# Mutating a minibinder against a bacterial SDR oxidoreductase

The target was a bacterial oxidoreductase of the short-chain dehydrogenase/reductase (SDR) family, possibly just one domain of the enzyme.

Target sequence: MGATPRISPYTSAKHGVIGLTRSLAAELGSQGITVNCICPGPINTAMTAAIPTEDKQIYARRRVPLKRYGEPEEVAHMTLSLCLPAASFVNGAVLPVDGGLSIKRA

The site consisted of a β-strand with largely hydrophobic helical surfaces on either side, and the binder was a 69-residue minibinder.

Starting sequence: MKVYIVLIILENGNFALIESEDGEEAKELAKTVYEELKEKIPYKEGEDYKIYATTIEELEEFVEEIKSL

In the starting model, the binder's second strand paired with the backbone of target T34, N36 and I38. Its first helix lay against the target surface from P72 to L84, while its second covered target G16, L20, L24 and L28. Every structure and binding effect described here came from computation, with none measured. Each candidate was made from, and compared with, the best design so far.

## Candidate 1: N14R/E28T/E36D

With N14R/E28T/E36D, computed binding went down sharply. Binder N14, on the second strand, had hydrogen-bonded to target T34, C83 and S88. On the first helix, E28 had met target T45 and A46, and E36 had rested against target A76 and H77. The mutant could not be placed reliably, so its contacts offered no explanation, and no single mutation could be blamed.

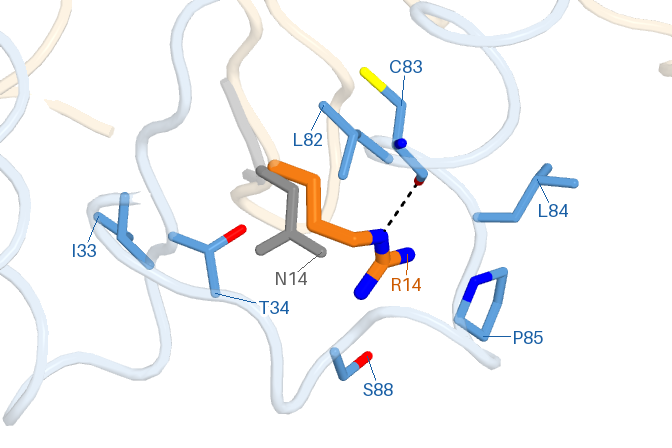
Binder N14R near target T34, C83 and S88, with the old side chain in gray, the new one in orange and target residues in blue. Each close-up shows one of several predicted models, with close polar atoms joined by dashes; only those that persist from model to model count as bonds in the text.

## Candidate 2: L17Y/E19L/V33Q

L17Y/E19L/V33Q scored level with the starting design and was not kept. Binder positions 17 and 19 retained their strand pairing, while Y17 added a hydrogen bond to target T21 and L19 reached target Y10 and V17. On the first helix, Q33 traded packing against target T79 for a hydrogen bond to the backbone of target A76. The binder also shifted, rearranging its first-strand contacts, so gains and losses may have cancelled.

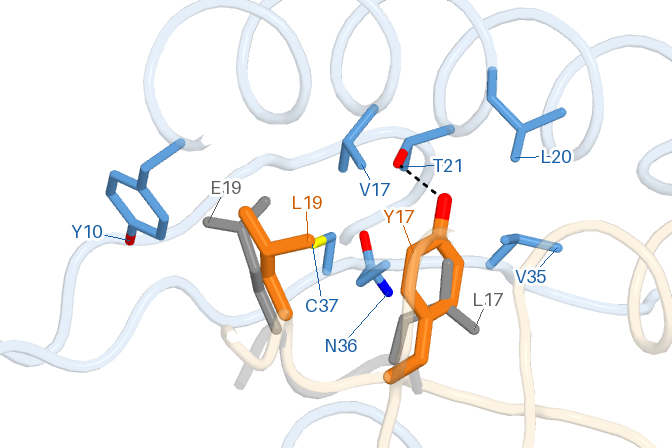
Binder L17Y and E19L beside target Y10, V17, T21 and C37.

## Candidate 3: L17R/E28D/I56L

L17R/E28D/I56L was predicted to weaken binding greatly and was discarded. Binder L17 had lain against target C37, E28 against target T45, and I56, on the second helix, against target G16. No dependable arrangement emerged for the mutant. Burying arginine's charge in a mostly nonpolar patch was a plausible cause, although the other mutations could have contributed.

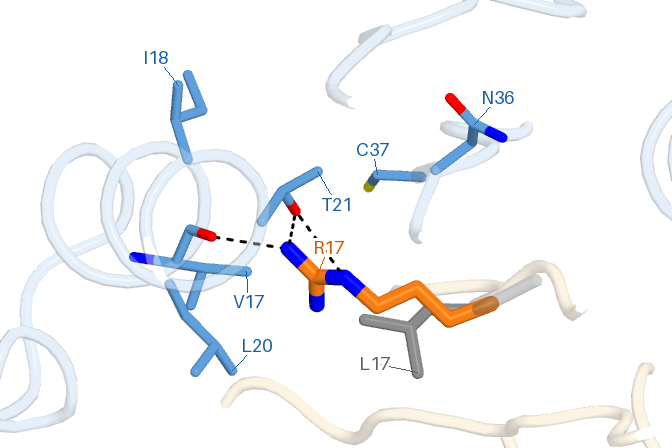
Binder L17R among target V17, L20, T21 and C37.

## Candidate 4: A16S/E28S/E60P

Computed binding held about steady with A16S/E28S/E60P, and the starting design stayed. On the binder's second strand, S16 gained a hydrogen bond to the backbone of target T79, a residue alanine had only grazed. Binder S28 still touched target T45 but lost the bond to target A46, suggesting that this bond was dispensable. Binder position 60 had little contact before or after, and proline, despite its tendency to disrupt helices, carried no evident cost.

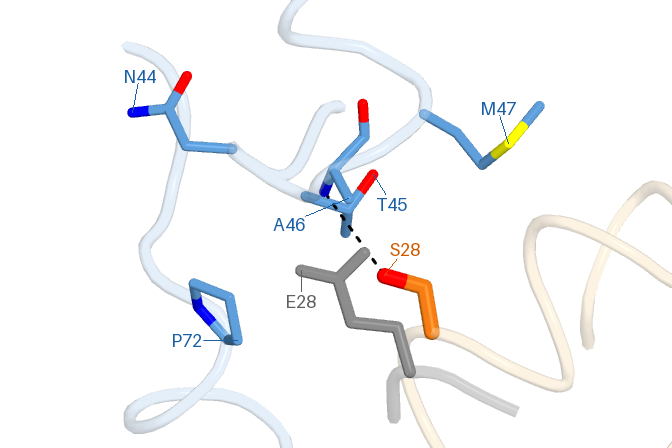
Binder E28S next to target T45, A46 and P72.

## Candidate 5: L17W/E28F/I56E

L17W/E28F/I56E left predicted binding essentially unchanged and was set aside. Binder W17 spread across target V17, L20 and L24 and hydrogen-bonded to target T21. Binder F28 lay against target T45, A46 and P72, whereas E56 lost touch with the target. There was evidently room for a large ring at position 17, but the added packing brought no net benefit in this combination.

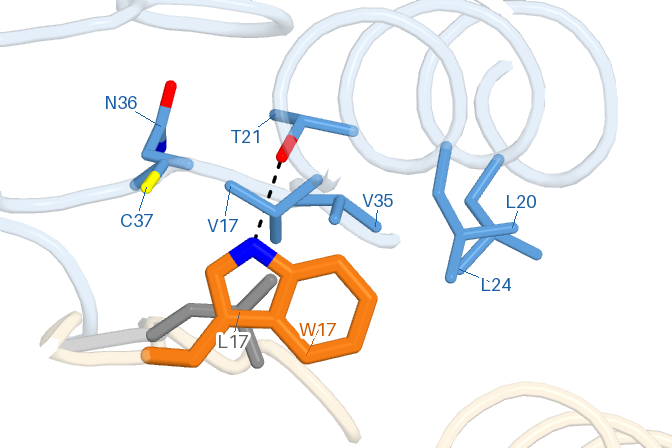
Binder L17W with target V17, L20, T21, L24 and C37.

## Candidate 6: F15Y/I18V

F15Y/I18V scored about the same as the starting design, which was retained. Both positions lay on the binder's pairing strand. Y15 kept its backbone hydrogen bonds and its contact with target V35, exchanging target L24 for I33. The shorter V18 no longer reached target V75 but still met I38, P40 and T79. These conservative substitutions apparently preserved enough hydrophobic packing.

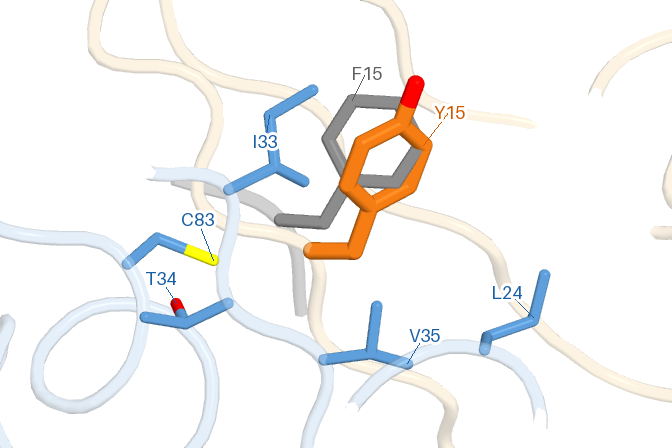
Binder F15Y near target L24, I33 and V35.

## Candidate 7: N12D

N12D alone sent computed binding far down and was rejected. Binder N12, in the loop before the pairing strand, had hydrogen-bonded to the backbone of target C83, and the mutant had no trustworthy placement. Aspartate is nearly the same size as asparagine, but it replaces a hydrogen-bond donor with a negative charge. That charge was probably unfavorable so close to the target's backbone carbonyls.

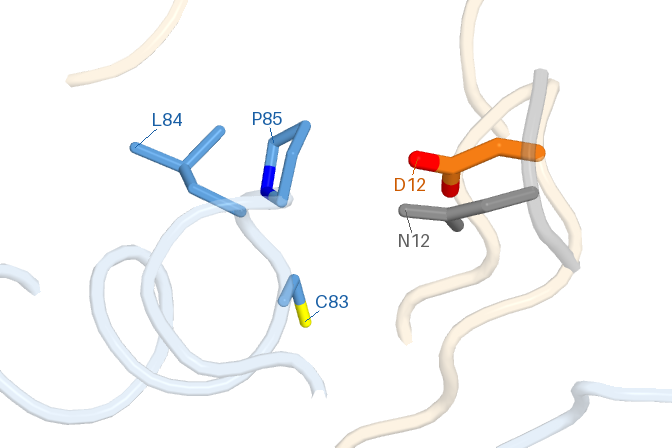
Binder N12D beside target C83, L84 and P85.

## Candidate 8: Y4S/N12D/E19V

Y4S/N12D/E19V scored below the starting design and was dropped. Originally, binder Y4 on the first strand had touched target V17, and E19 had paired with target I38. The mutant docked differently, with S4 and V19 against target C83 and D12 just brushing target M47. This fitted the idea that D12 disfavored the original arrangement, though its effect was not isolated here.

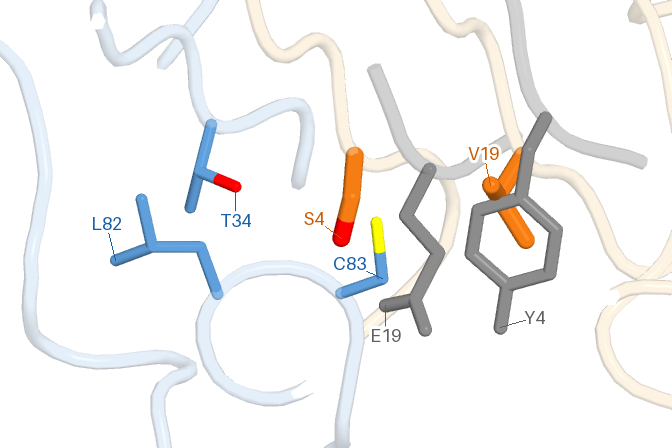
Binder E19V and Y4S near target T34, L82 and C83, with the old binder laid onto the new pose.

## Candidate 9: F15M

F15M was predicted to strengthen binding, and it became the best design so far. Binder M15 preserved the backbone pairing with target T34 and N36 and the contact with V35, but reached target L28 instead of L24. Elsewhere, binder V3, I5 and I8 gained contacts as Y4 and L7 lost theirs. The improvement belonged to this one mutation, perhaps because a flexible hydrophobic chain fitted between the target's strand and helix more easily than a rigid ring.

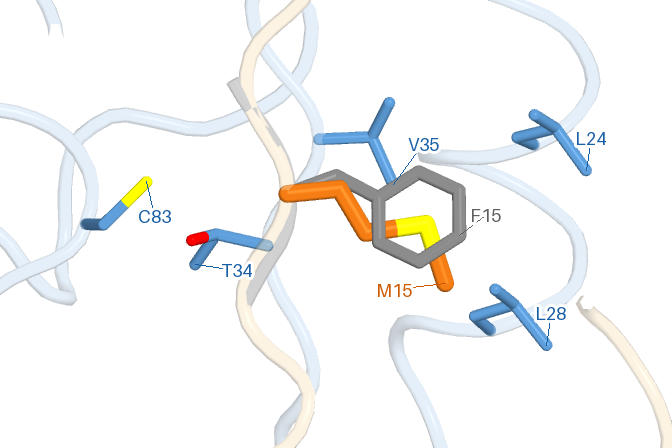
Binder F15M among target L24, L28, T34 and V35.

## Candidate 10: V3Y/M15T/K40L

Computed binding went down with V3Y/M15T/K40L, so the F15M design stood. Binder T15 maintained the strand pairing but lost the packing against target L28 and V35, probably being too short and polar for that patch. Binder Y3 also gave up the contact with target A13, and L40, on the first helix, lost lysine's hydrogen bond to target H77. Any of these losses could have mattered.

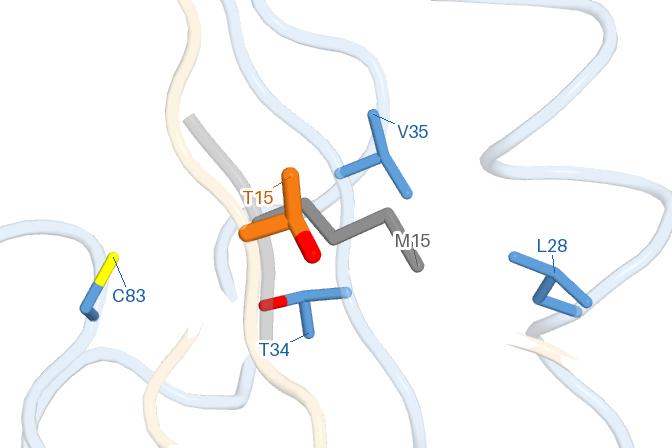
Binder M15T near target L28, T34 and V35.

## Candidate 11: E25W/I56N

E25W/I56N scored below the best design so far and was not carried forward. On the binder's first helix, W25 settled against target I43, T45 and V75, where glutamate had made little contact. However, N56 lost isoleucine's contact with target V17, and binder E19 lost both its salt bridge to target K14 and its pairing with target I38. Since a polar residue at position 56 had been tolerated in candidate 5, the disturbed strand end was perhaps the likelier cause.

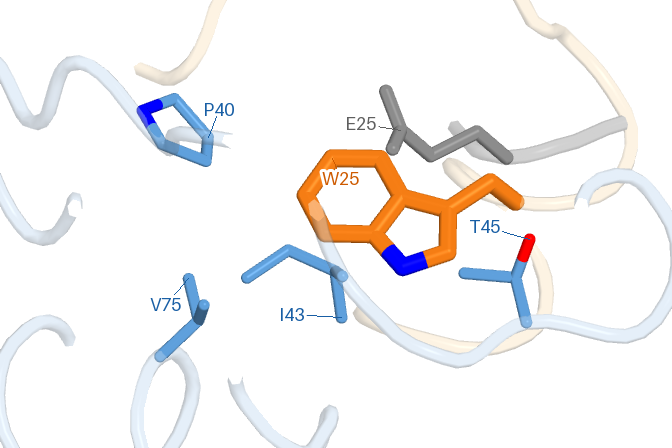
Binder E25W with target P40, I43, T45 and V75.

## Candidate 12: I18Q/K40T

I18Q/K40T was predicted to weaken binding and was discarded. Binder I18 had occupied a hydrophobic patch formed by target I38, P40, V75 and T79, whereas glutamine touched only I38 and P40. Its neighbor E19 lost the pairing with target I38. A polar amide probably suited this patch poorly, but K40T also removed the hydrogen bond to target H77, so the two effects could not be separated.

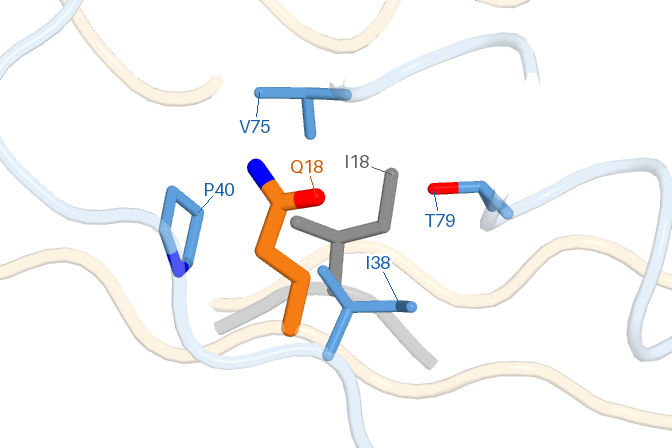
Binder I18Q among target I38, P40, V75 and T79.

## Candidate 13: N14K/A16L

With N14K/A16L, computed binding went up, and both mutations joined M15 in the best design so far. Where binder A16 had scarcely reached the target, leucine contacted target N36, C37, I38, T79 and L82. Binder K14 gave up asparagine's hydrogen bonds to target T34 and C83 but bonded to target S88, while binder G13 paired with the backbone of target T34.

Filling the space at position 16 may have helped, though neither mutation was tested alone. Binder N12 also lost its bond to target C83, suggesting that N12D had suffered more from its charge than from a missing bond.

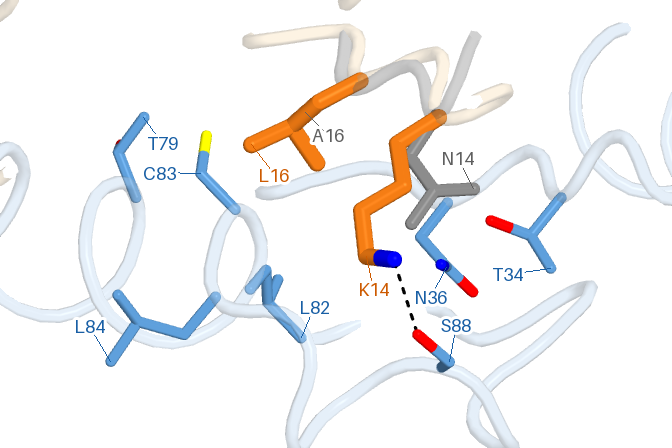
Binder N14K and A16L beside target T34, N36, T79, L82, C83 and S88.

## Candidate 14: L17F/E36W

L17F/E36W scored far below the best design so far and was rejected. Binder F17 kept the strand pairing and contacted target L20, T21, L24, V35 and C37. Binder W36 met target E73 and A76 but lost H77 and L80, and binder I18, D22 and T32 also lost contacts. Because other rings at position 17 had been tolerated, suspicion fell on the bulky W36, although those rings had been tried in an earlier design.

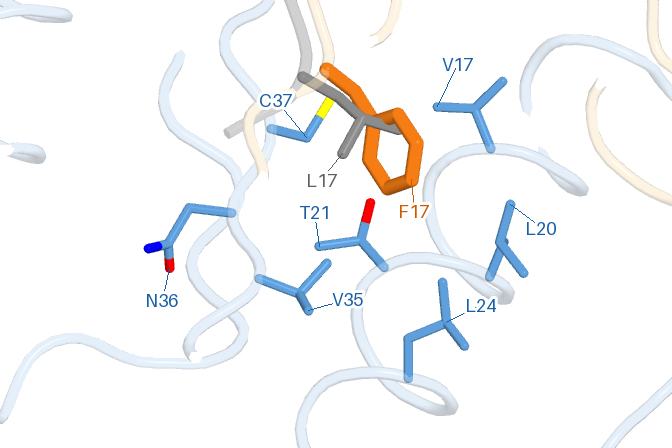
Binder L17F near target L20, T21, L24, V35 and C37.

## Candidate 15: M15I/P42G/V63I

M15I/P42G/V63I scored above the best design so far and replaced it. Like the methionine before it, binder I15 paired with target T34 and N36 and touched V35. On the second helix, I63 met target L24 just as valine had, and loop position 42 made no lasting contact in either form. Small gains and losses elsewhere did not clearly explain the result. Isoleucine's preference for β-strands may have contributed, but no mutation could be credited individually.

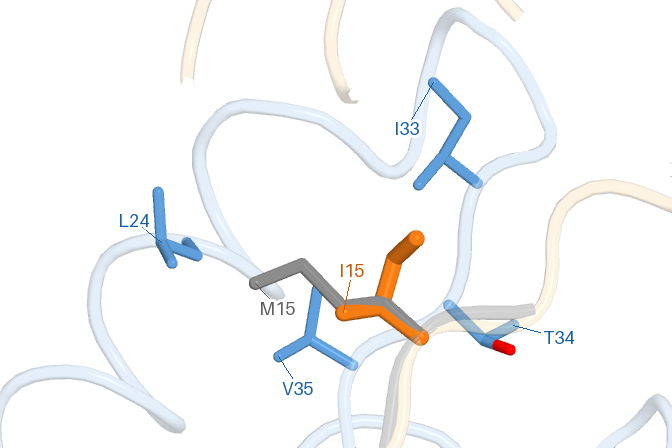
Binder M15I with target L24, I33, T34 and V35.

## Candidate 16: L16E/I41V

L16E/I41V made little difference to computed binding and was not adopted. Binder E16 kept contact with target L82 but lost N36 and C83, while V41 still covered target L80 and L84 from the first helix. Binder E19 gained a salt bridge to target K14, which may have compensated. The result cautioned against treating leucine at position 16 as essential.

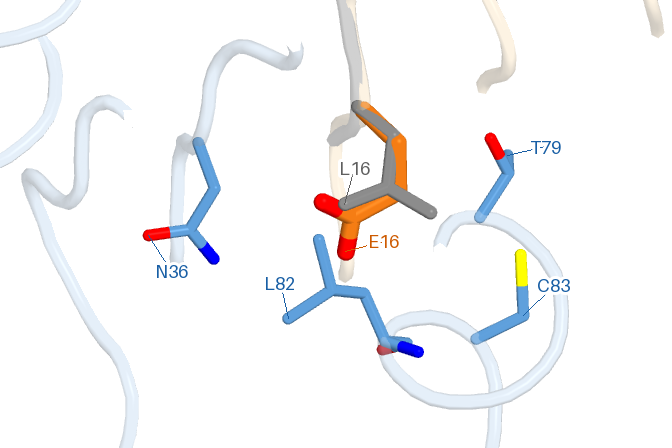
Binder L16E beside target N36, T79, L82 and C83.

## The final design: N14K/F15I/A16L/P42G/V63I

Candidate 15 was the best overall. Its predicted binding was far stronger than that of the starting design, and its interface was modelled with confidence.

Final sequence: MKVYIVLIILENGKILLIESEDGEEAKELAKTVYEELKEKIGYKEGEDYKIYATTIEELEEFIEEIKSL

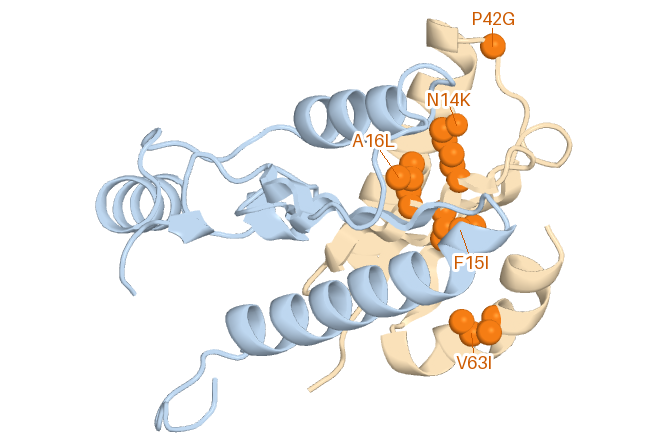
The whole final complex, with the target in pale blue, the binder in pale orange and side chains that differ from the start as orange spheres.

## What this target wants from a binder

The predictions favored a binder strand paired with target T34, N36 and I38 through the backbone of binder positions 13, 15, 17 and 19. Position 15 did best with methionine or isoleucine against target V35, and position 18 with isoleucine or valine against target I38, P40 and T79. Lysine at 14 and leucine at 16 were favored as a pair, near target S88 and L82. On the flanks, hydrophobic binder residues L29, V33, L37 and I41 covered the target from P72 to L84, while binder I56, L59 and I63 covered target V17, L20 and L24.

The clearest thing to avoid was aspartate at binder position 12. With less certainty, because they came in combinations, the predictions disfavored arginine at 14 or 17, threonine at 15, glutamine at 18, and replacement of binder E36 or K40. Aromatic rings at binder positions 17, 25 and 28 added contacts, yet no candidate carrying them improved computed binding.